Q: The target is the heme-degrading monooxygenase HmoA from Actinomycetes.

Target sequence: MTTPYWTRPEPPYYVTVFTITPSGVDPDGYAAMNDRMIELAEQQPGYLGRESTLLADGSDLTVIYYTDAESIRAWQQHPEHLEAQRLGREKWLARYRVEIARVERAYEFTASEQPGSG

Starting minibinder: SDEEHEEAKREYRILKAALVRLRRMLKTGSQSLRKIRALAVGFKEYIEGLAEKYKDNEEMHPKFLQLVQDVQDFIDEVDRQ

Backbone model:
Amino acid sequence: MTTPYWTRPEPPYYVTVFTITPSGVDPDGYAAMNDRMIELAEQQPGYLGRESTLLADGSDLTVIYYTDAESIRAWQQHPEHLEAQRLGREKWLARYRVEIARVERAYEFTASEQPGSG
Amino acid sequence: SDEEHEEAKREYRILKAALVRLRRMLKTGSQSLRKIRALAVGFKEYIEGLAEKYKDNEEMHPKFLQLVQDVQDFIDEVDRQ
Repeated sequence: MTTPYWTRPEPPYYVTVFTITPSGVDPDGYAAMNDRMIELAEQQPGYLGRESTLLADGSDLTVIYYTDAESIRAWQQHPEHLEAQRLGREKWLARYRVEIARVERAYEFTASEQPGSG
Repeated sequence: SDEEHEEAKREYRILKAALVRLRRMLKTGSQSLRKIRALAVGFKEYIEGLAEKYKDNEEMHPKFLQLVQDVQDFIDEVDRQ
């Protein structure tokens, strides 16, 4: 059994937090574009990782991790990303919110493996 | 009302699209089966709430009931993996 989480570097690093409500229009097209953007973003310099989930109301919550703010700006200016954003505003997205933050401190805990289940 | 009816249609459209996203997660293996199942269960519960909310809406009530069933069918598919 593997954990879903990748190892992060020591702070500081940067995150973008996306909260996205799709329009519901052309769901197959939206899903395909989303897959392409994830694939492309993973190839960008400064990309560290991402975590995402669907909320019960159908909205997306995604956190993407970057080494520095310049990496975020470069992705924001990427031609394929700009086109995806244009199409999103035209048909796929009802609303979205983007928050950009610098992570100054992080800590974690991992429970010990339980030796027996009793 | 017309406003309530349009809201129901919007909510239905959004949740149908969410099911498309869940199906792609399963197809691509981008998430664990446990996580996919948990999301699907949450979706089913949420849609059941909408079905009750719109129980007197002749057009939308049966659509929400069908969507509940579609999500249950997906859960069953996940359980067969």

A: All structures and binding outcomes here are predictions, with no experimental measurements behind them.

Q: What does Ala17Trp/Leu22Lys do in the binder's first helix?

A: It is inferior to the start by the score. Binder Ala17 grazes target Gly24 and Pro27, and Leu22 rests on target Leu54. The mutant has no reliable placement, so crowding by tryptophan and a poorly accommodated lysine charge are only possible explanations.

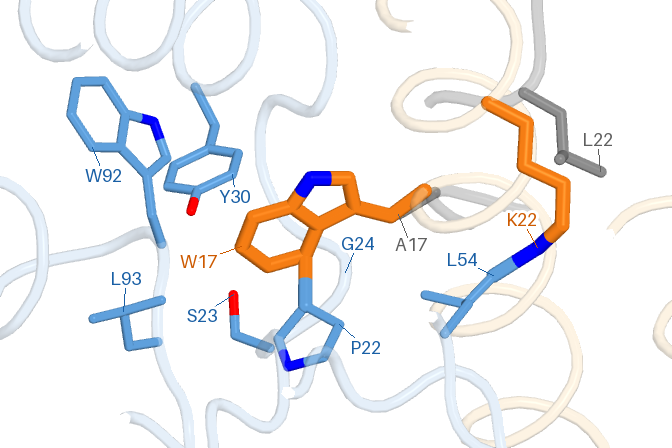
Ala17Trp/Leu22Lys, with old side chains in gray, new ones in orange, and target residues including Gly24 and Leu54 in blue. The close-ups each come from a single predicted structure, whose polar contacts are dashed; the discussion ignores those that don't recur across predictions.

Q: And Ala18Asn/Arg21Ala, on the same helix?

A: This design is expected to be a weaker binder than the start. Binder Arg21 lies against target Leu54 and forms a salt bridge with target Asp60, which alanine cannot do. Asn18 also brings a polar group near that leucine. Either could hurt, but the new binding arrangement is uncertain.

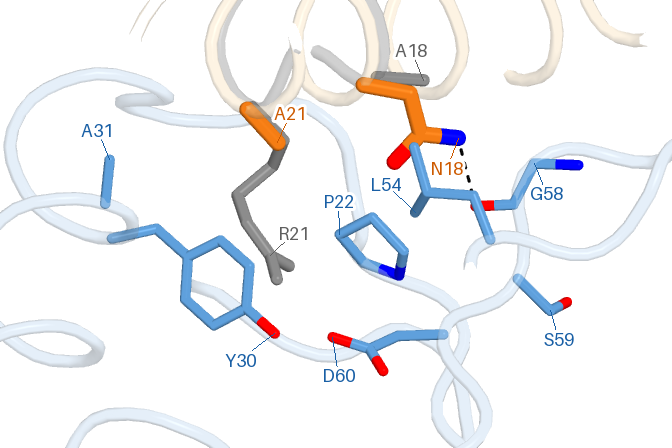
Ala18Asn/Arg21Ala with target Leu54, Gly58 and Asp60.

Q: How does Ile14Met/Ala18Phe compare?

A: By the score, it is inferior. Binder Ile14 sits against target Pro22 and Gly58, while Ala18 just reaches target Leu54 and Gly58. Phenylalanine may be too large there, though no dependable complex emerges to show it.

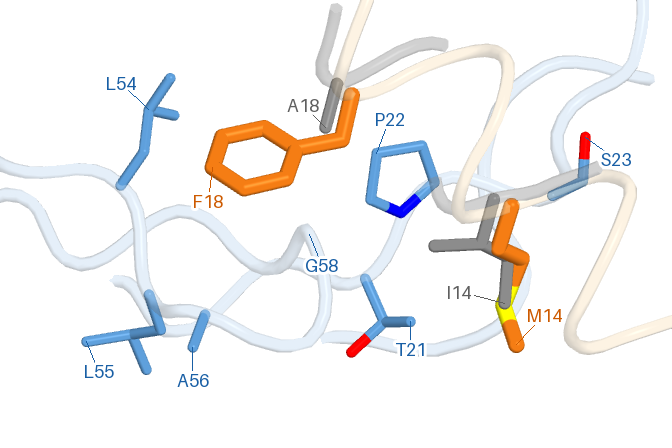
Ile14Met/Ala18Phe with target Pro22, Leu54 and Gly58.

Q: What about Met25Ser/Tyr46Ile, spanning the first and second helices?

A: A weaker binder is expected, so the start remains the parent sequence. Binder Met25 covers target Leu54, and Tyr46 lies across target Ala56 and Asp57. Both replacements are smaller and may give up useful surface, but their contacts cannot be assigned reliably.

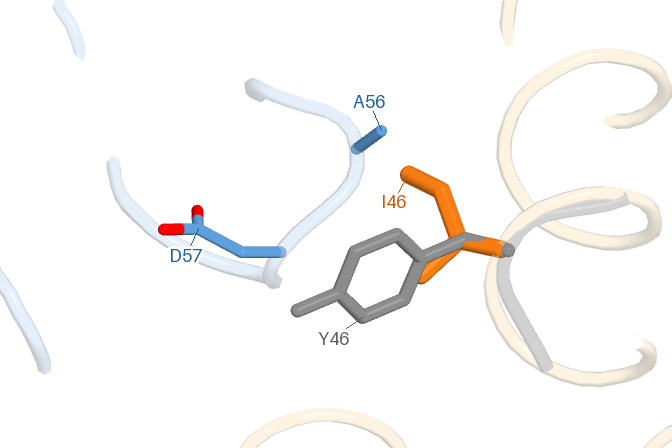
Tyr46Ile laid onto the earlier design's pose, beside target Ala56 and Asp57.

Q: What happens with Met25Lys/Phe43Val?

A: It is far superior by the score and becomes the parent sequence. Both old side chains lean on target Leu54; now Lys25 only brushes it, and Val43, on the second helix, keeps just the contact with target Ala56. Binder Ile14 gains target Thr21, while Arg21 gains target Pro22 and a hydrogen bond to the target's Gly58 backbone. Binder Arg13 loses its bond to the target's Ser23 backbone. Less hydrophobic bulk around Leu54 may let the helices settle better, though neither mutation can be credited alone.

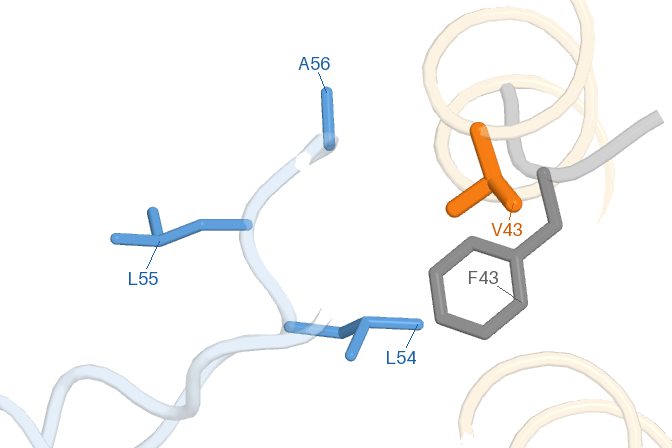
Phe43Val with target Leu54, Leu55 and Ala56.

Q: From that parent sequence, how does Arg21Leu/Leu22Ile fare?

A: It is expected to be a much weaker binder. Ile22 keeps the contact with target Leu54, but Leu21 meets target Tyr30 and Ala31, abandoning arginine's links to target Pro22, Gly58 and Asp60. Binder Ala17 and Val20 gain target Pro27, and Arg13 recovers its backbone bond. These gains apparently cannot replace the lost salt bridge and hydrogen bond.

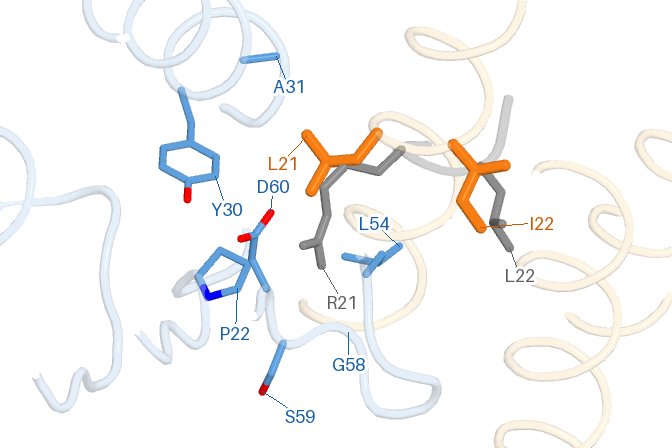
Arg21Leu/Leu22Ile with target Tyr30, Ala31, Leu54 and Asp60.

Q: And Leu15Gln/Ala17Asp in the first helix?

A: That design is far inferior by the score. Gln15 trades leucine's packing against target Asp57 for a hydrogen bond to its backbone. Asp17 loses alanine's light touch on target Gly24, and its negative charge may be unwelcome near this acidic surface.

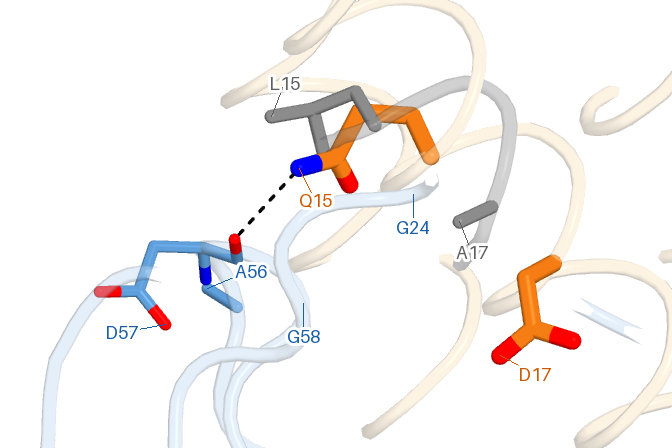
Leu15Gln/Ala17Asp with target Gly24 and Asp57.

Q: What does Glu11Asp/Leu39Gln give?

A: It is expected to be a stronger binder, and both mutations carry forward. Asp11 loses a marginal contact with target Arg95. On the second helix, Gln39 preserves leucine's packing against target Leu54 while adding hydrogen bonds to that residue's backbone and to target Thr53. Binder Ala18 also settles against Leu54, and Lys35 bonds to the target's Ser52 backbone. An amide suits the polar groups along a strand, making Gln39 the likelier contributor, although it is not tested alone.

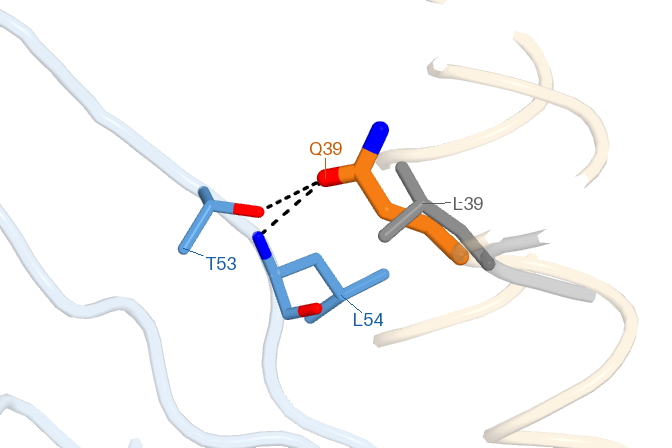
Leu39Gln with target Thr53 and Leu54.

Q: How about Arg13His/Arg21Lys?

A: The score rates it far inferior to the parent sequence. His13 still meets target Gly24. Lys21 retains the salt bridge to target Asp60 but loses target Pro22 and the Gly58 backbone bond, suggesting that charge alone cannot replace arginine's broad, hydrogen-bonding tip. Binder Ile14 also lets go of target Thr21, and Lys35 of target Ser52.

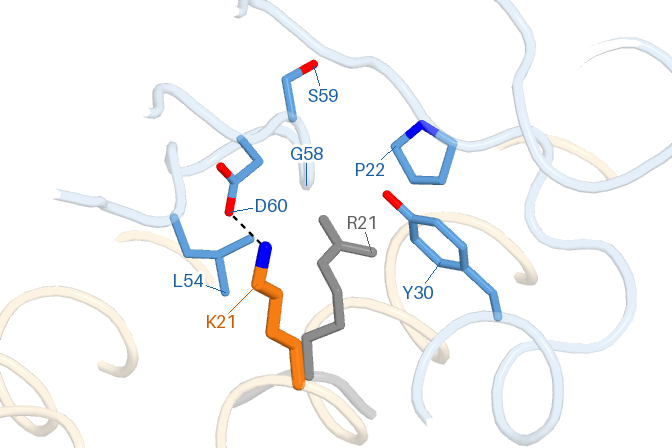
Arg21Lys with target Pro22, Gly58 and Asp60.

Q: What is the result of Leu15Tyr/Tyr46His?

A: A much weaker binder is expected. Tyr15 keeps leucine's contact with target Asp57, bonds to its backbone and reaches target Gly58. His46 holds target Ala56 and Asp57 as tyrosine does, and binder Arg21 adds packing against target Asp60. These contacts do not explain the decline.

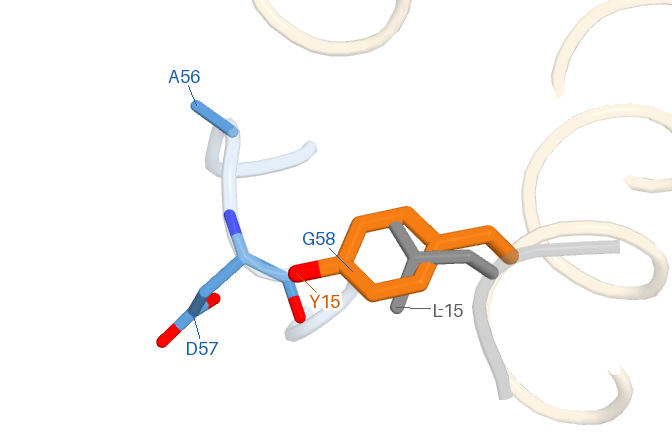
Leu15Tyr with target Ala56, Asp57 and Gly58.

Q: And Leu15Pro/Glu77Tyr, in the first and third helices?

A: It is inferior by the score. Pro15 loses target Asp57 and may distort its helix, while binder position 77 has no lasting target contact in either form. Binder Arg21 shifts from target Pro22 to Tyr30, Ile14 gains target Gly58, and Val20 gains target Pro27, consistent with a repositioned helix.

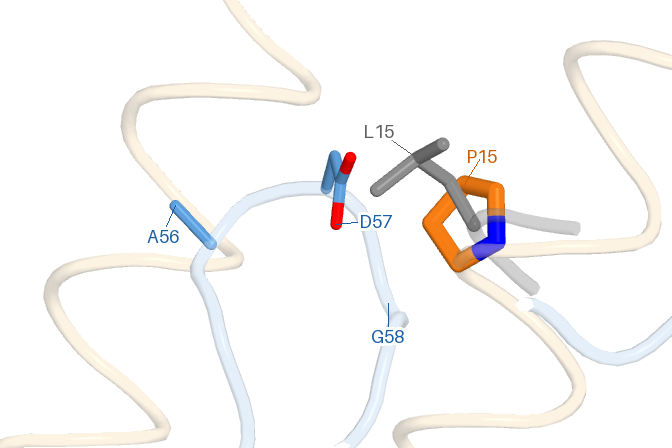
Leu15Pro with target Ala56, Asp57 and Gly58.

Q: Where does Ile14Asp/Lys35Asn stand?

A: It is expected to be a far weaker binder. In the parent sequence, Ile14 nestles against target Thr21 and Ser23, and Lys35 reaches the target's Ser52 backbone. The mutant cannot be placed with confidence; aspartate may spoil the packing, and asparagine may be too short for the bond.

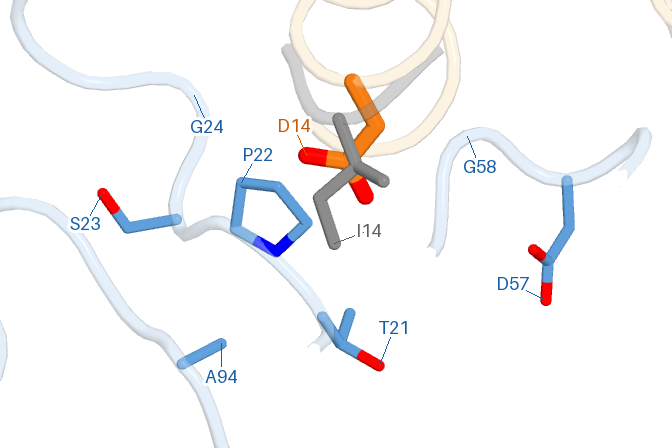
Ile14Asp with target Thr21, Pro22 and Ser23.

Q: What about Glu3Ala/Ser32Pro?

A: It is about level by the score, and the parent sequence stays. Binder position 3, early in the first helix, and position 32, in a loop, make no persistent target contact before or after, which probably explains the tolerance.

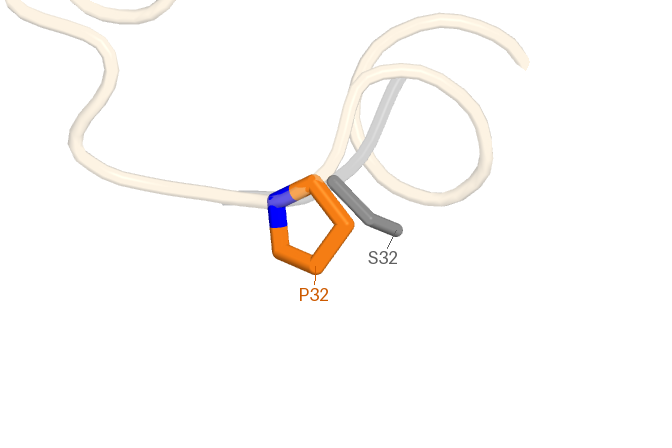
Ser32Pro, with no target residue close enough to be drawn.

Q: How does Arg13His/Gln39Met do?

A: This one is expected to be a weaker binder. Arg13 rests on target Gly24, whereas His13 only skims it and target Ser23. Met39 lies against target Thr53 and Leu54 but lacks glutamine's hydrogen bonds. These losses seem to outweigh new contacts from binder Val20 to target Pro27 and from binder Arg21 to target Tyr30.

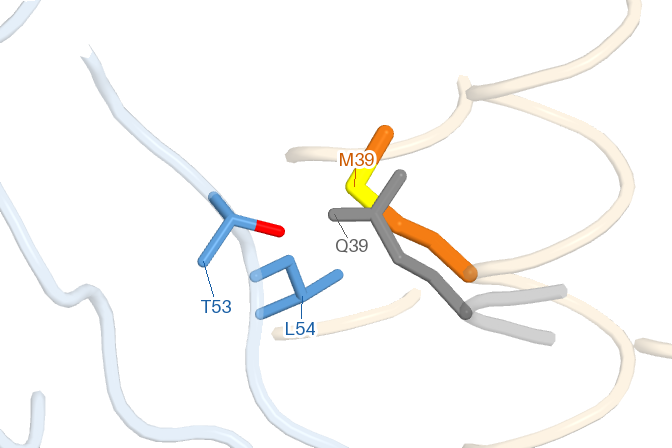
Gln39Met with target Thr53 and Leu54.

Q: What does Val20Leu do in the first helix?

A: It is superior by the score and joins the parent sequence. Valine scarcely reaches target Pro27 and Asp28, whereas leucine sits against the Pro27 ring, in a target helix. As the only mutation, it earns the credit, probably because its extra carbon closes a gap between nonpolar surfaces.

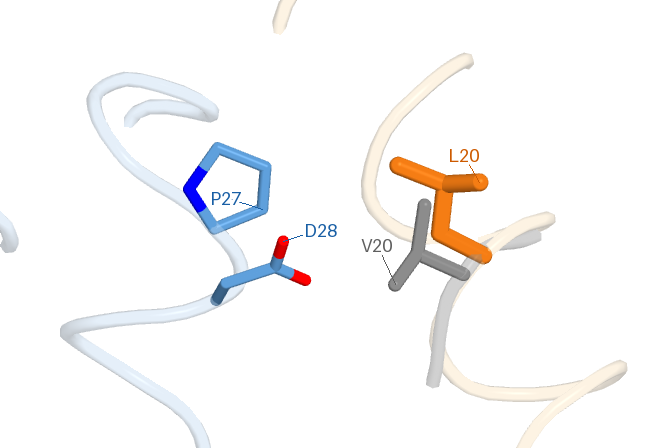
Val20Leu with target Pro27 and Asp28.

Q: And Leu15Asn/Ala18Pro?

A: It is far inferior by the score. The parent sequence has Leu15 against target Asp57 and Ala18 against target Leu54, but the mutant yields no trustworthy arrangement. Proline in mid-helix may disrupt the backbone, and asparagine offers less nonpolar surface than leucine.

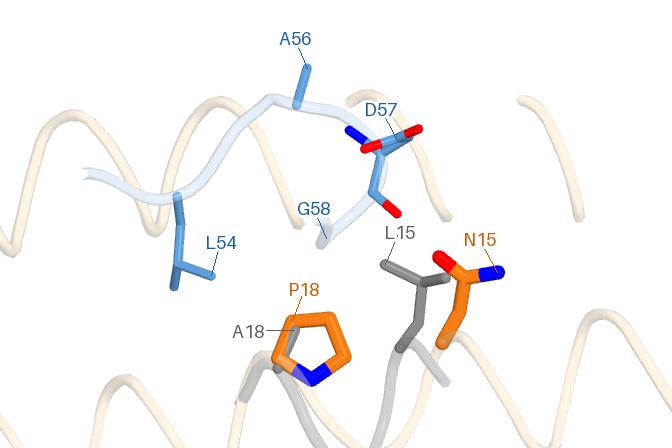
Leu15Asn/Ala18Pro with target Leu54 and Asp57.

Q: What follows from Ala18Val/Leu20Met?

A: The design is expected to be a much weaker binder. It alters the residues facing target Leu54 and Pro27, respectively, and its own contacts are uncertain. Branched valine may crowd the space alanine fills and is less suited to a helix, although flexible methionine could also contribute.

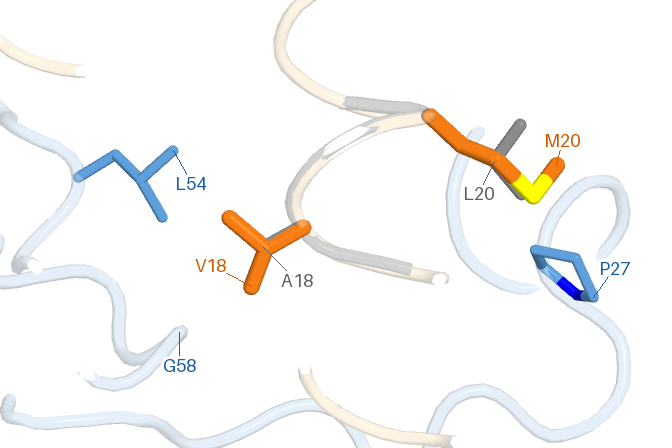
Ala18Val/Leu20Met laid onto the earlier design's pose, with target Pro27, Leu54 and Gly58.

Q: How does Arg24Leu/Gly42Phe compare?

A: By the score, it is far inferior. Leu24 loses arginine's faint contact with target Ala31, while Phe42, on the second helix, presses against target Ala56, which glycine hardly reaches. The contacts offer no clear cause; added bulk or lost positive charge might be responsible.

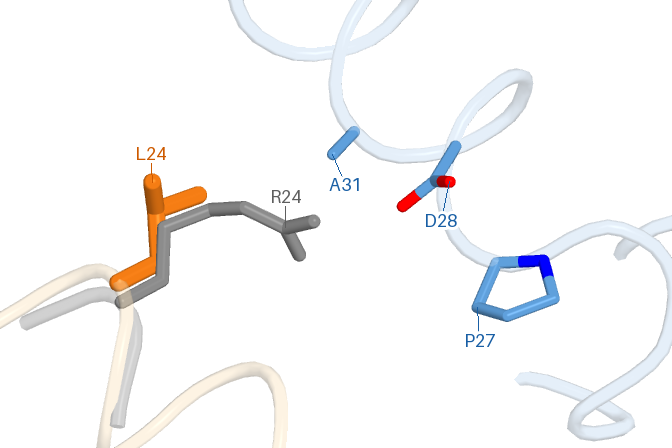
Arg24Leu with target Pro27, Asp28 and Ala31.

Q: And Leu15Thr/Tyr46Met?

A: A far weaker binder is expected, so the parent sequence stands. Binder Leu15 and Tyr46 both meet target Asp57, with Tyr46 also covering target Ala56. A shorter side chain and the loss of a ring may loosen the hold on this loop, though the mutant's placement is unresolved.

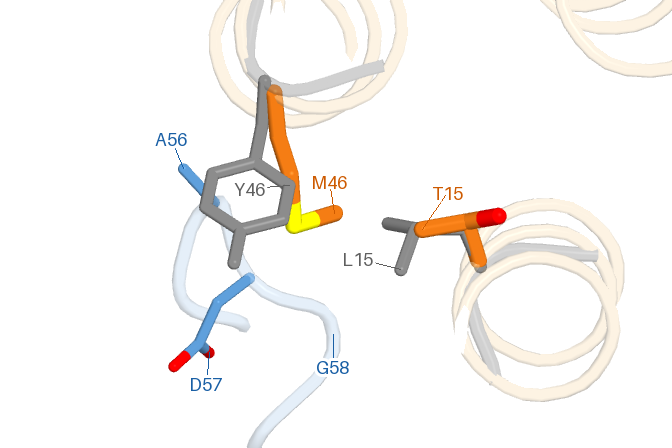
Leu15Thr/Tyr46Met laid onto the earlier design's pose, with target Ala56, Asp57 and Gly58.

Q: Which design is best overall?

A: The one carrying Glu11Asp/Val20Leu/Met25Lys/Leu39Gln/Phe43Val. It is far superior to the start by the score, and its interface is predicted with confidence.

Its sequence: SDEEHEEAKRDYRILKAALLRLRRKLKTGSQSLRKIRAQAVGVKEYIEGLAEKYKDNEEMHPKFLQLVQDVQDFIDEVDRQ

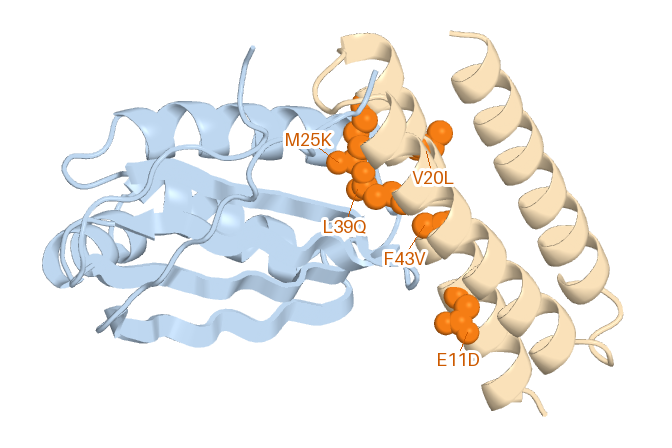
The whole final complex, with the target pale blue, the binder pale orange and side chains that differ from the start as orange spheres.

Q: What does this target want from a binder?

A: The predictions favor two helices fitted around target Leu54 and the adjoining loop. On the first, they favor arginine at binder position 21, where it combines a salt bridge to target Asp60, a bond to the target's Gly58 backbone and packing against target Pro22. Around it, they favor nonpolar side chains: small Ala18 and larger Leu22 against target Leu54, Ile14 against target Thr21 and Ser23, Leu15 against target Asp57, and Leu20 against target Pro27. Binder Arg13 adds contacts with target Ser23 and Gly24.

On the second helix, they favor Lys35 and Gln39, long polar side chains that bond to the target backbone at Ser52 and Leu54. Compact Val43 fits against target Leu54 and Ala56, and aromatic Tyr46 covers target Ala56 and Asp57.

They disfavor replacing binder Arg21, Leu15 or Tyr46, enlarging Ala18, putting aspartate at positions 14 or 17, and introducing proline into the contacting stretch of the first helix. These cautions come from paired mutations, so each residue's share remains an inference.